The target is a Nudix hydrolase domain-containing protein from the Parcubacteria group.

Target sequence: MKKITCKNHRGEIVSLPAEKFVFRPSVYGFIVNTQKEIVTLRNKSTDKIWFPGGGVEIHETLEDALHREIREETGLTVHVEDMALFQENFFYYEPCDEAYHAFLFFYMCRTVGDDTLIDDENVDDLESQKPRWTPIADITKDDIGDCSYAIYKALQKL

Starting minibinder: GLTAAQRREAVRKAVQLMSDIVEGKVDLSPEEEQAVRDVLKGRPEAKYGRPPSQKIVDYIIRRLGLKSYKEFEELLEAFDRFMRKVQRYYQ

In silico complex, binder last:
Amino acid sequence: MKKITCKNHRGEIVSLPAEKFVFRPSVYGFIVNTQKEIVTLRNKSTDKIWFPGGGVEIHETLEDALHREIREETGLTVHVEDMALFQENFFYYEPCDEAYHAFLFFYMCRTVGDDTLIDDENVDDLESQKPRWTPIADITKDDIGDCSYAIYKALQKL
Amino acid sequence: GLTAAQRREAVRKAVQLMSDIVEGKVDLSPEEEQAVRDVLKGRPEAKYGRPPSQKIVDYIIRRLGLKSYKEFEELLEAFDRFMRKVQRYYQ
């Protein structure tokens, strides 16, 4: 029987049967403006930042999902450019007993037209603060979560 | 309908209910536990392919402190959005 070792939502190491895992592609946008700011979402629990995006639905292309997630979370319309980074990991969300074999696709994006972010309590969710423009120069390794040294290095190139 | 604050609280309660089921803290049969999980995860093709029973819906409404079927539908939509984003918070 094959087992997979991964982290759960608290950062604890768990070992689970491979059969428990489902494939989960997800997409994220590095939405950068001419002032070298990037759209971030700050996690309420961990105080780490993340980027607009989320899980891809079965009927969507990666770009479809990215436009949907960006519009939903930020209100922005974007032009999707090159993929900047790809990551693959295993993750267990214990509260809902969900084990994921995750594929994370990060795309460079720039705004089309107005770059005003949603400032609406309806965007605020259980784990994230509202989106904001963050100067890339202010982002440190400590701001970024566990899968994210490669993300930090990618941001350094911007 | 639910306000933004009520929606966030309903999602929190749904996560707690899922966690209580995982930890064996609910008075439900294994079949009822699975039905609750299937409803909250928004899996209409969850091998059952049909709407949940009124008993399961009523249990969820009561357990989450919702006041109507419309609030239940709003909760399901909000929970689905949360679950599409959950892995990013813990990566």
């Amino acid at each position: 029987m094959k087992k997979i070792t991964c982290k759960n939502h608290r950062g604890e190491i768990v070992s689970l049967p491979a059969e428990k895992f489902v494939f989960r592609p997800s997409v994220y946008g590095f939405i950068v403006n001419t002032q070298k700011e990037i759209v971030t979402l700050r996690n309420k629990s961990t105080d780490k930042i993340w980027f607009p995006g989320g899980g891809v639905e079965i009927h969507e292309t990666l770009e479809d999902a990215l436009h949907r997630e960006i519009r939903e979370e930020t209100g922005l319309t974007v032009h999707v450019e090159d993929m900047a980074l790809f990551q693959e990991n295993f993750f267990y969300y214990e509260p809902c007993d969900e084990a994921y074999h995750a594929f994370l696709f990060f795309y460079m994006c720039r705004t089309v037209g107005d770059d005003t972010l949603i400032d609406d309590e309806n965007v605020d969710d259980l784990e994230s603060q509202k989106p904001r423009w963050t100067p890339i120069a202010d982002i440190t390794k400590d701001d970024i979560g566990d899968c994210s040294y490669a993300i930090y290095k990618a941001l350094q190139k911007l | 309908g639910l306000t933004a604050a009520q929606r966030r609280e309903a999602v929190r309660k749904a996560v707690q209910l899922m966690s209580d089921i995982v930890e064996g803290k609910v008075d439900l049969s294994p079949e009822e536990e699975q039905a609750v999980r299937d409803v909250l995860k928004g899996r209409p093709e969850a091998k059952y392919g049909r709407p949940p029973s009124q008993k399961i819906v009523d249990y969820i409404i009561r357990r989450l402190g919702l006041k109507s079927y419309k609030e239940f539908e709003e909760l399901l939509e909000a929970f689905d959005r949360f679950m599409r984003k959950v892995q990013r918070y813990y990566q």

All structures and outcomes here are computed predictions, not laboratory measurements.

## Q87D

What does aspartate do in place of the binder's Q87, which only grazes target R24, Y28 and their neighbors? It is predicted to be tolerated, and the starting design remains the current lead. D87 forms a salt bridge with target R24 and hydrogen bonds with S26 and Y28, gains perhaps offset by the cost of burying a charge.

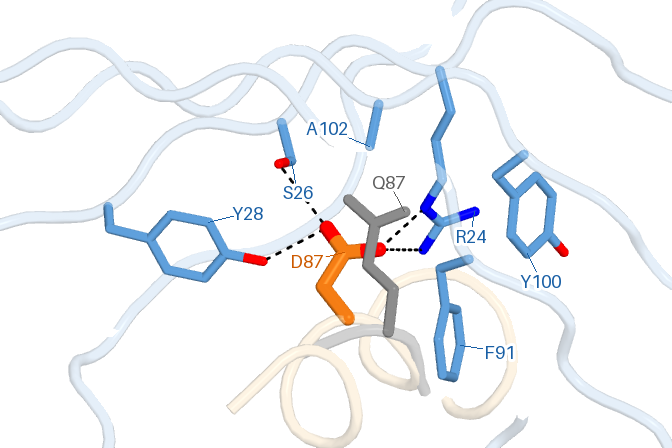
Q87D beside target R24, S26 and Y28, with the old side chain gray, the new one orange and target residues blue. Dashes in these pictures mark polar contacts in a single prediction; a bond that most other predictions lack is treated as absent in the text.

## F82R

Can arginine replace the binder's F82, which rests against target Y93, L126 and E127? The swap is predicted to weaken binding and is dropped. No reliable pose emerges, so lost aromatic packing is only a plausible explanation.

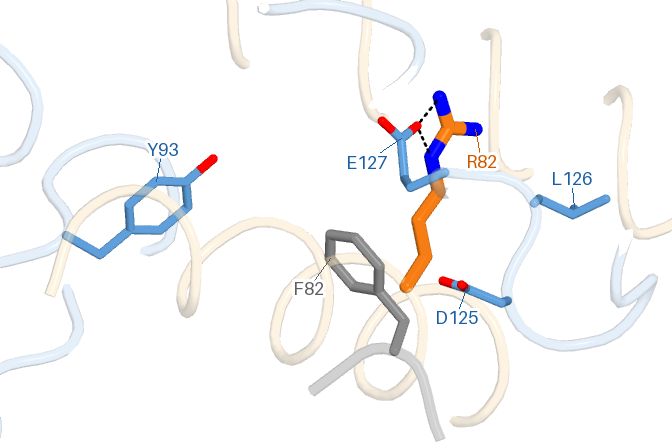
F82R near target Y93, L126 and E127.

## R88K

The binder's R88 touches target W50, pairs with E73 and hydrogen-bonds to S128. How does lysine compare? Predicted affinity is higher, making this variant the current lead. K88 keeps W50 and E73 while adding target Y28 and hydrogen bonds to the F51 and G53 backbone. Its compact charged tip may fit more easily in this setting.

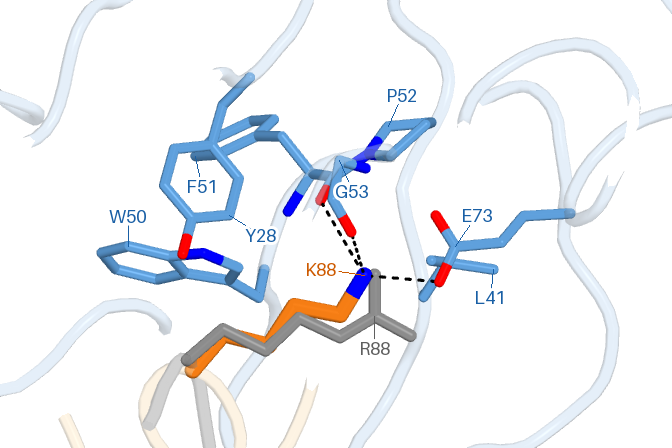
R88K among target Y28, W50, F51, G53 and E73.

## S19W

What happens when tryptophan replaces the binder's S19, which shares a backbone hydrogen bond with target P95? The variant is predicted to bind far more weakly. W19 reaches target H9 and R10, but the hydrogen bond disappears and the binder shifts, suggesting that the ring is too bulky.

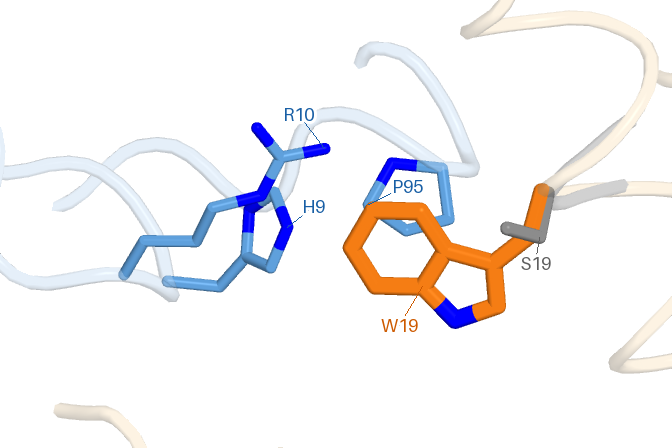
S19W near target H9, R10 and P95, with the old binder overlaid on the new pose.

## R8A

The binder's R8 pairs with target E121 and touches D124 and D125, close to the positive K44. What if it shrinks to alanine? Predicted affinity hardly moves, so R8 stays. A8 merely brushes target L126, and losing both attraction and repulsion may roughly balance out.

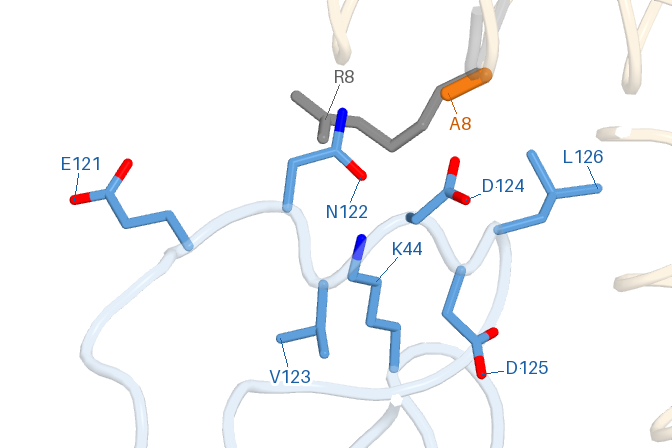
R8A beside target K44 and the E121–L126 loop.

## K41L and D80K

The binder's K41 forms a salt bridge with target E98, while its D80 faces the like-charged target E57. How do leucine and lysine fare in their respective places? Together they are predicted to strengthen binding, and both enter the current lead.

Each makes only glancing contact, but binder R37 now engages target E98 and the C96 backbone. Relieving repulsion at E57 may also help, though neither swap is tested alone.

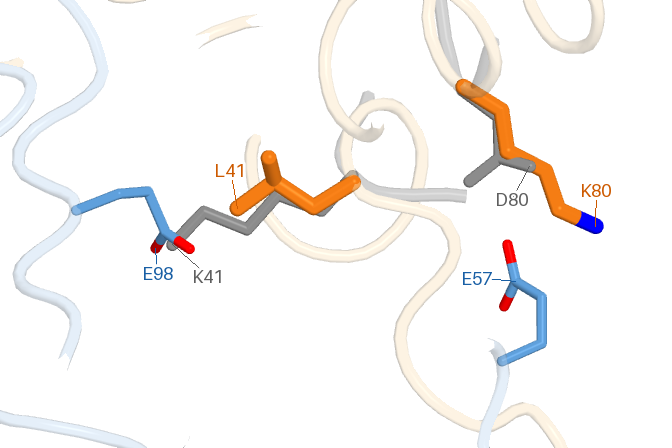
K41L and D80K with target E98 and E57.

## R12I and M83F

The binder's R12 skims target L126, and its M83 lies against target Y93 and C96, with a backbone hydrogen bond to R24. Do isoleucine and phenylalanine suit these spots? The pair is predicted to be very damaging. Both pack against the same neighbors, but the R24 bond is lost, along with hydrogen bonds from binder R7 and R8. Either swap could be responsible.

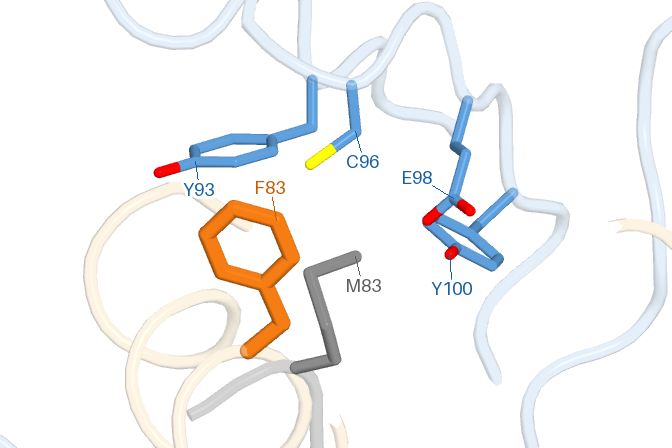
M83F beside target Y93 and C96.

## M18S and Q87M

What comes of serine at the binder's M18, which touches target C96, plus methionine at its Q87, which now contacts target N89 and F91? This variant is predicted to bind more tightly and becomes the current lead.

S18 adds a hydrogen bond to the target's P95 backbone, while M87 nestles against target R24, F91, Y100 and A102. A flexible, nonpolar chain plausibly suits that partly aromatic pocket, but the credit belongs to the pair.

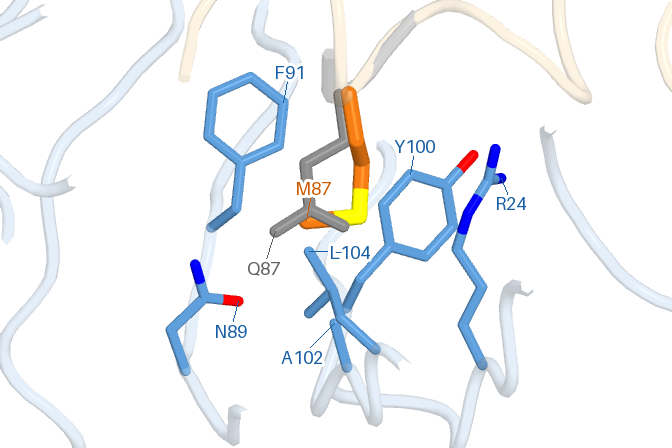
Q87M among target R24, F91, Y100 and A102.

## R7F and M87K

The binder's R7 forms a salt bridge with target D124, and its M87 occupies the pocket beside target F91. What if they become phenylalanine and lysine? Predicted affinity is much lower. F7 finds no stable partner, while K87 pairs with target E98 but leaves A102. The lost D124 bridge, a charge in the pocket, or both may explain it.

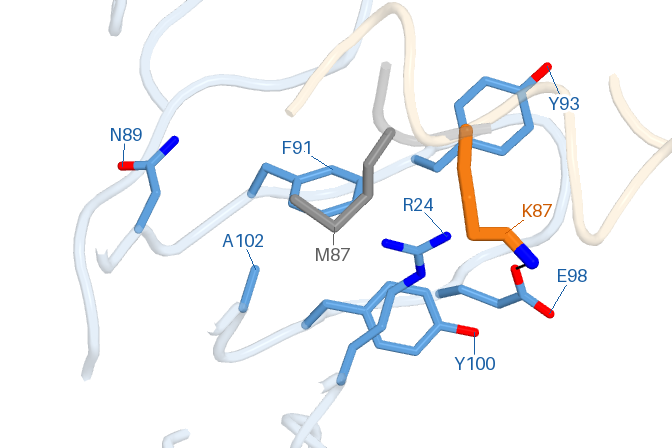
M87K near target F91, E98, Y100 and A102.

## R7E

How does reversing the charge of binder R7, the partner of target D124, play out? It is predicted to weaken binding sharply. E7 puts one acid beside another, so attraction probably gives way to repulsion. As a lone swap, it shows that this position matters in its own right.

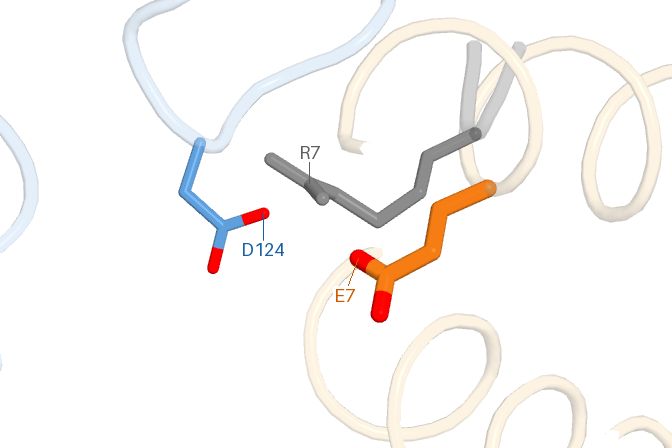
R7E opposite target D124.

## A4P and S19P

Can prolines stand in for the binder's A4, at the fringe of target N122 and D124, and its S19, bonded to target P95? The variant is far inferior by the score. P4 touches N122 and P19 touches P95, but the backbone hydrogen bond is gone. Proline lacks an amide hydrogen and can distort helices, so either swap might unsettle the first helix.

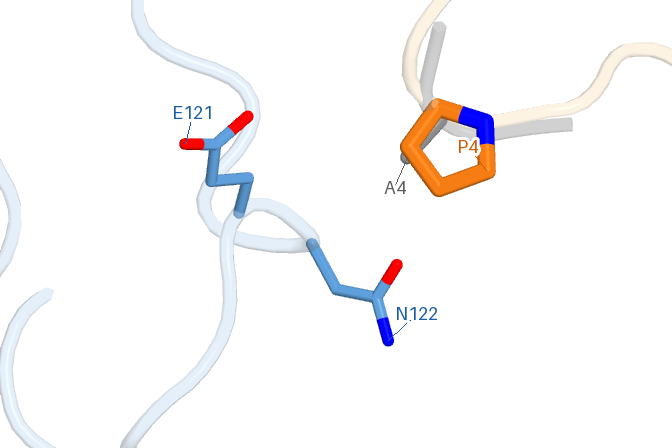
A4P near target E121 and N122.

## K85F and M87D

The binder's K85 pairs with target E69 and E72, while its M87 sits against target R24, F91, Y100 and A102. What follows from phenylalanine and aspartate there? Predicted binding is much weaker.

F85 touches target E73 but makes no salt bridges, D87 keeps only R24, and binder K88 loses its bonds to the target backbone. Aspartate earlier matched glutamine at 87, but here it replaces methionine, so F85 cannot take all the blame on that evidence.

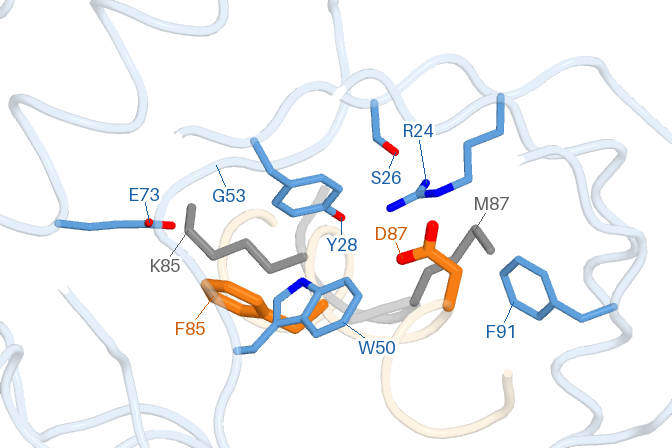
K85F and M87D with target R24, E73 and F91.

## R7Y and K85R

What about tyrosine at binder R7, which pairs with target D124, and arginine at binder K85, which pairs with target E69 and E72? The combination is predicted to be highly damaging. R85 keeps its bridges and adds one to target E73, whereas Y7 makes no lasting contact. That points toward position 7 without clearing R85.

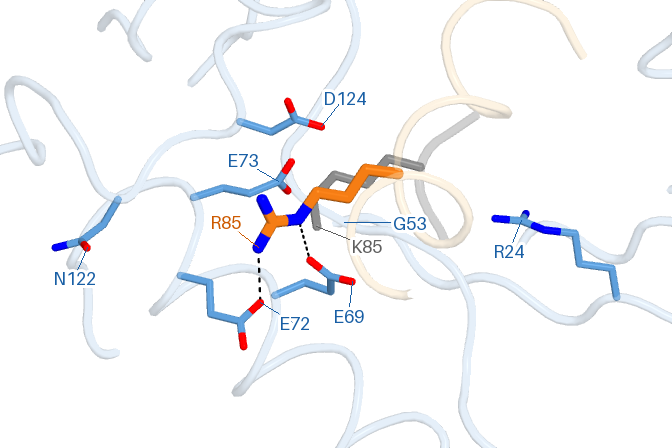
K85R among target E69, E72 and E73.

## R7K and L41Y

Binder R7 meets target D124, and binder L41 now leans on target C96 and E98. Can lysine and tyrosine take over? This variant has far lower predicted affinity. Y41 keeps its neighbors and bonds to the C96 backbone as binder R37 lets go. K7 fails to hold D124, hinting that arginine's reach matters beyond its charge, although Y41 may contribute to the loss.

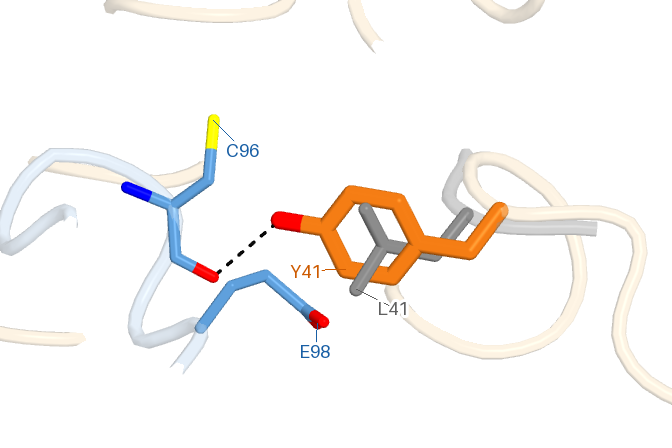
L41Y beside target C96 and E98.

## K88R

The binder's K88 contacts target Y28, W50, E73 and the F51 and G53 backbone. What does restoring arginine do? Predicted affinity is essentially unchanged, and K88 stays. R88 keeps W50 and finds target D125, E127 and S128, while binder Y89 gains packing. These alternatives may compensate, suggesting that lysine's earlier advantage depends on context.

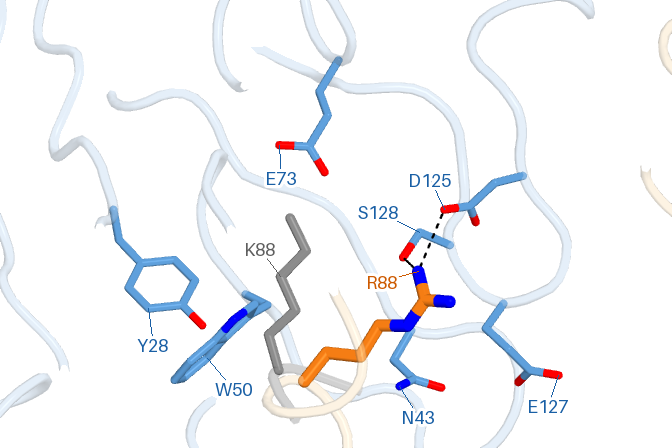
K88R near target W50, E73, D125 and S128.

## What the predictions favor

The best design carries M18S, K41L, D80K, Q87M and R88K. It is predicted to bind far more tightly than the start, with a confidently modelled interface.

Final sequence: GLTAAQRREAVRKAVQLSSDIVEGKVDLSPEEEQAVRDVLLGRPEAKYGRPPSQKIVDYIIRRLGLKSYKEFEELLEAFKRFMRKVMKYYQ

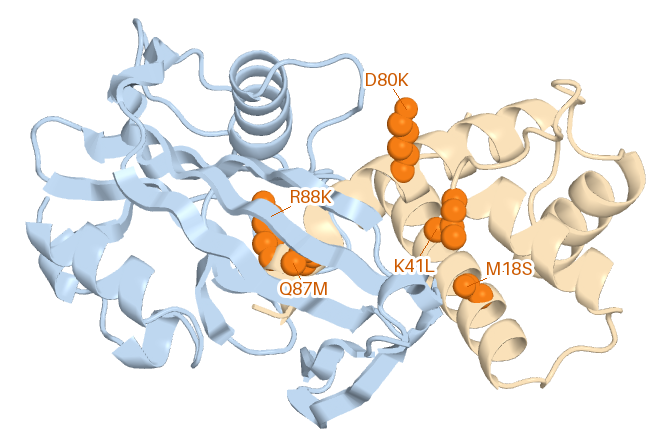
The final complex, with the target pale blue, the binder pale orange and changed side chains as orange spheres.

The binder's fourth helix carries most of the modelled interface. The predictions favor positive side chains at 80, 84, 85 and 88, facing target E57, E69, E72 and E73, although R84 is never varied. Between them, they favor an aromatic ring at 82 and methionines at 83 and 87, with the methionines supported only by paired swaps.

On the first helix, they favor arginine at 7, opposite target D124, and small residues at 18 and 19 that allow hydrogen bonds to target P95. Position 8 tolerates alanine. The clearest things to avoid are an acid at 7, a bulky ring at 19 and arginine at 82, with first-helix prolines also suspect.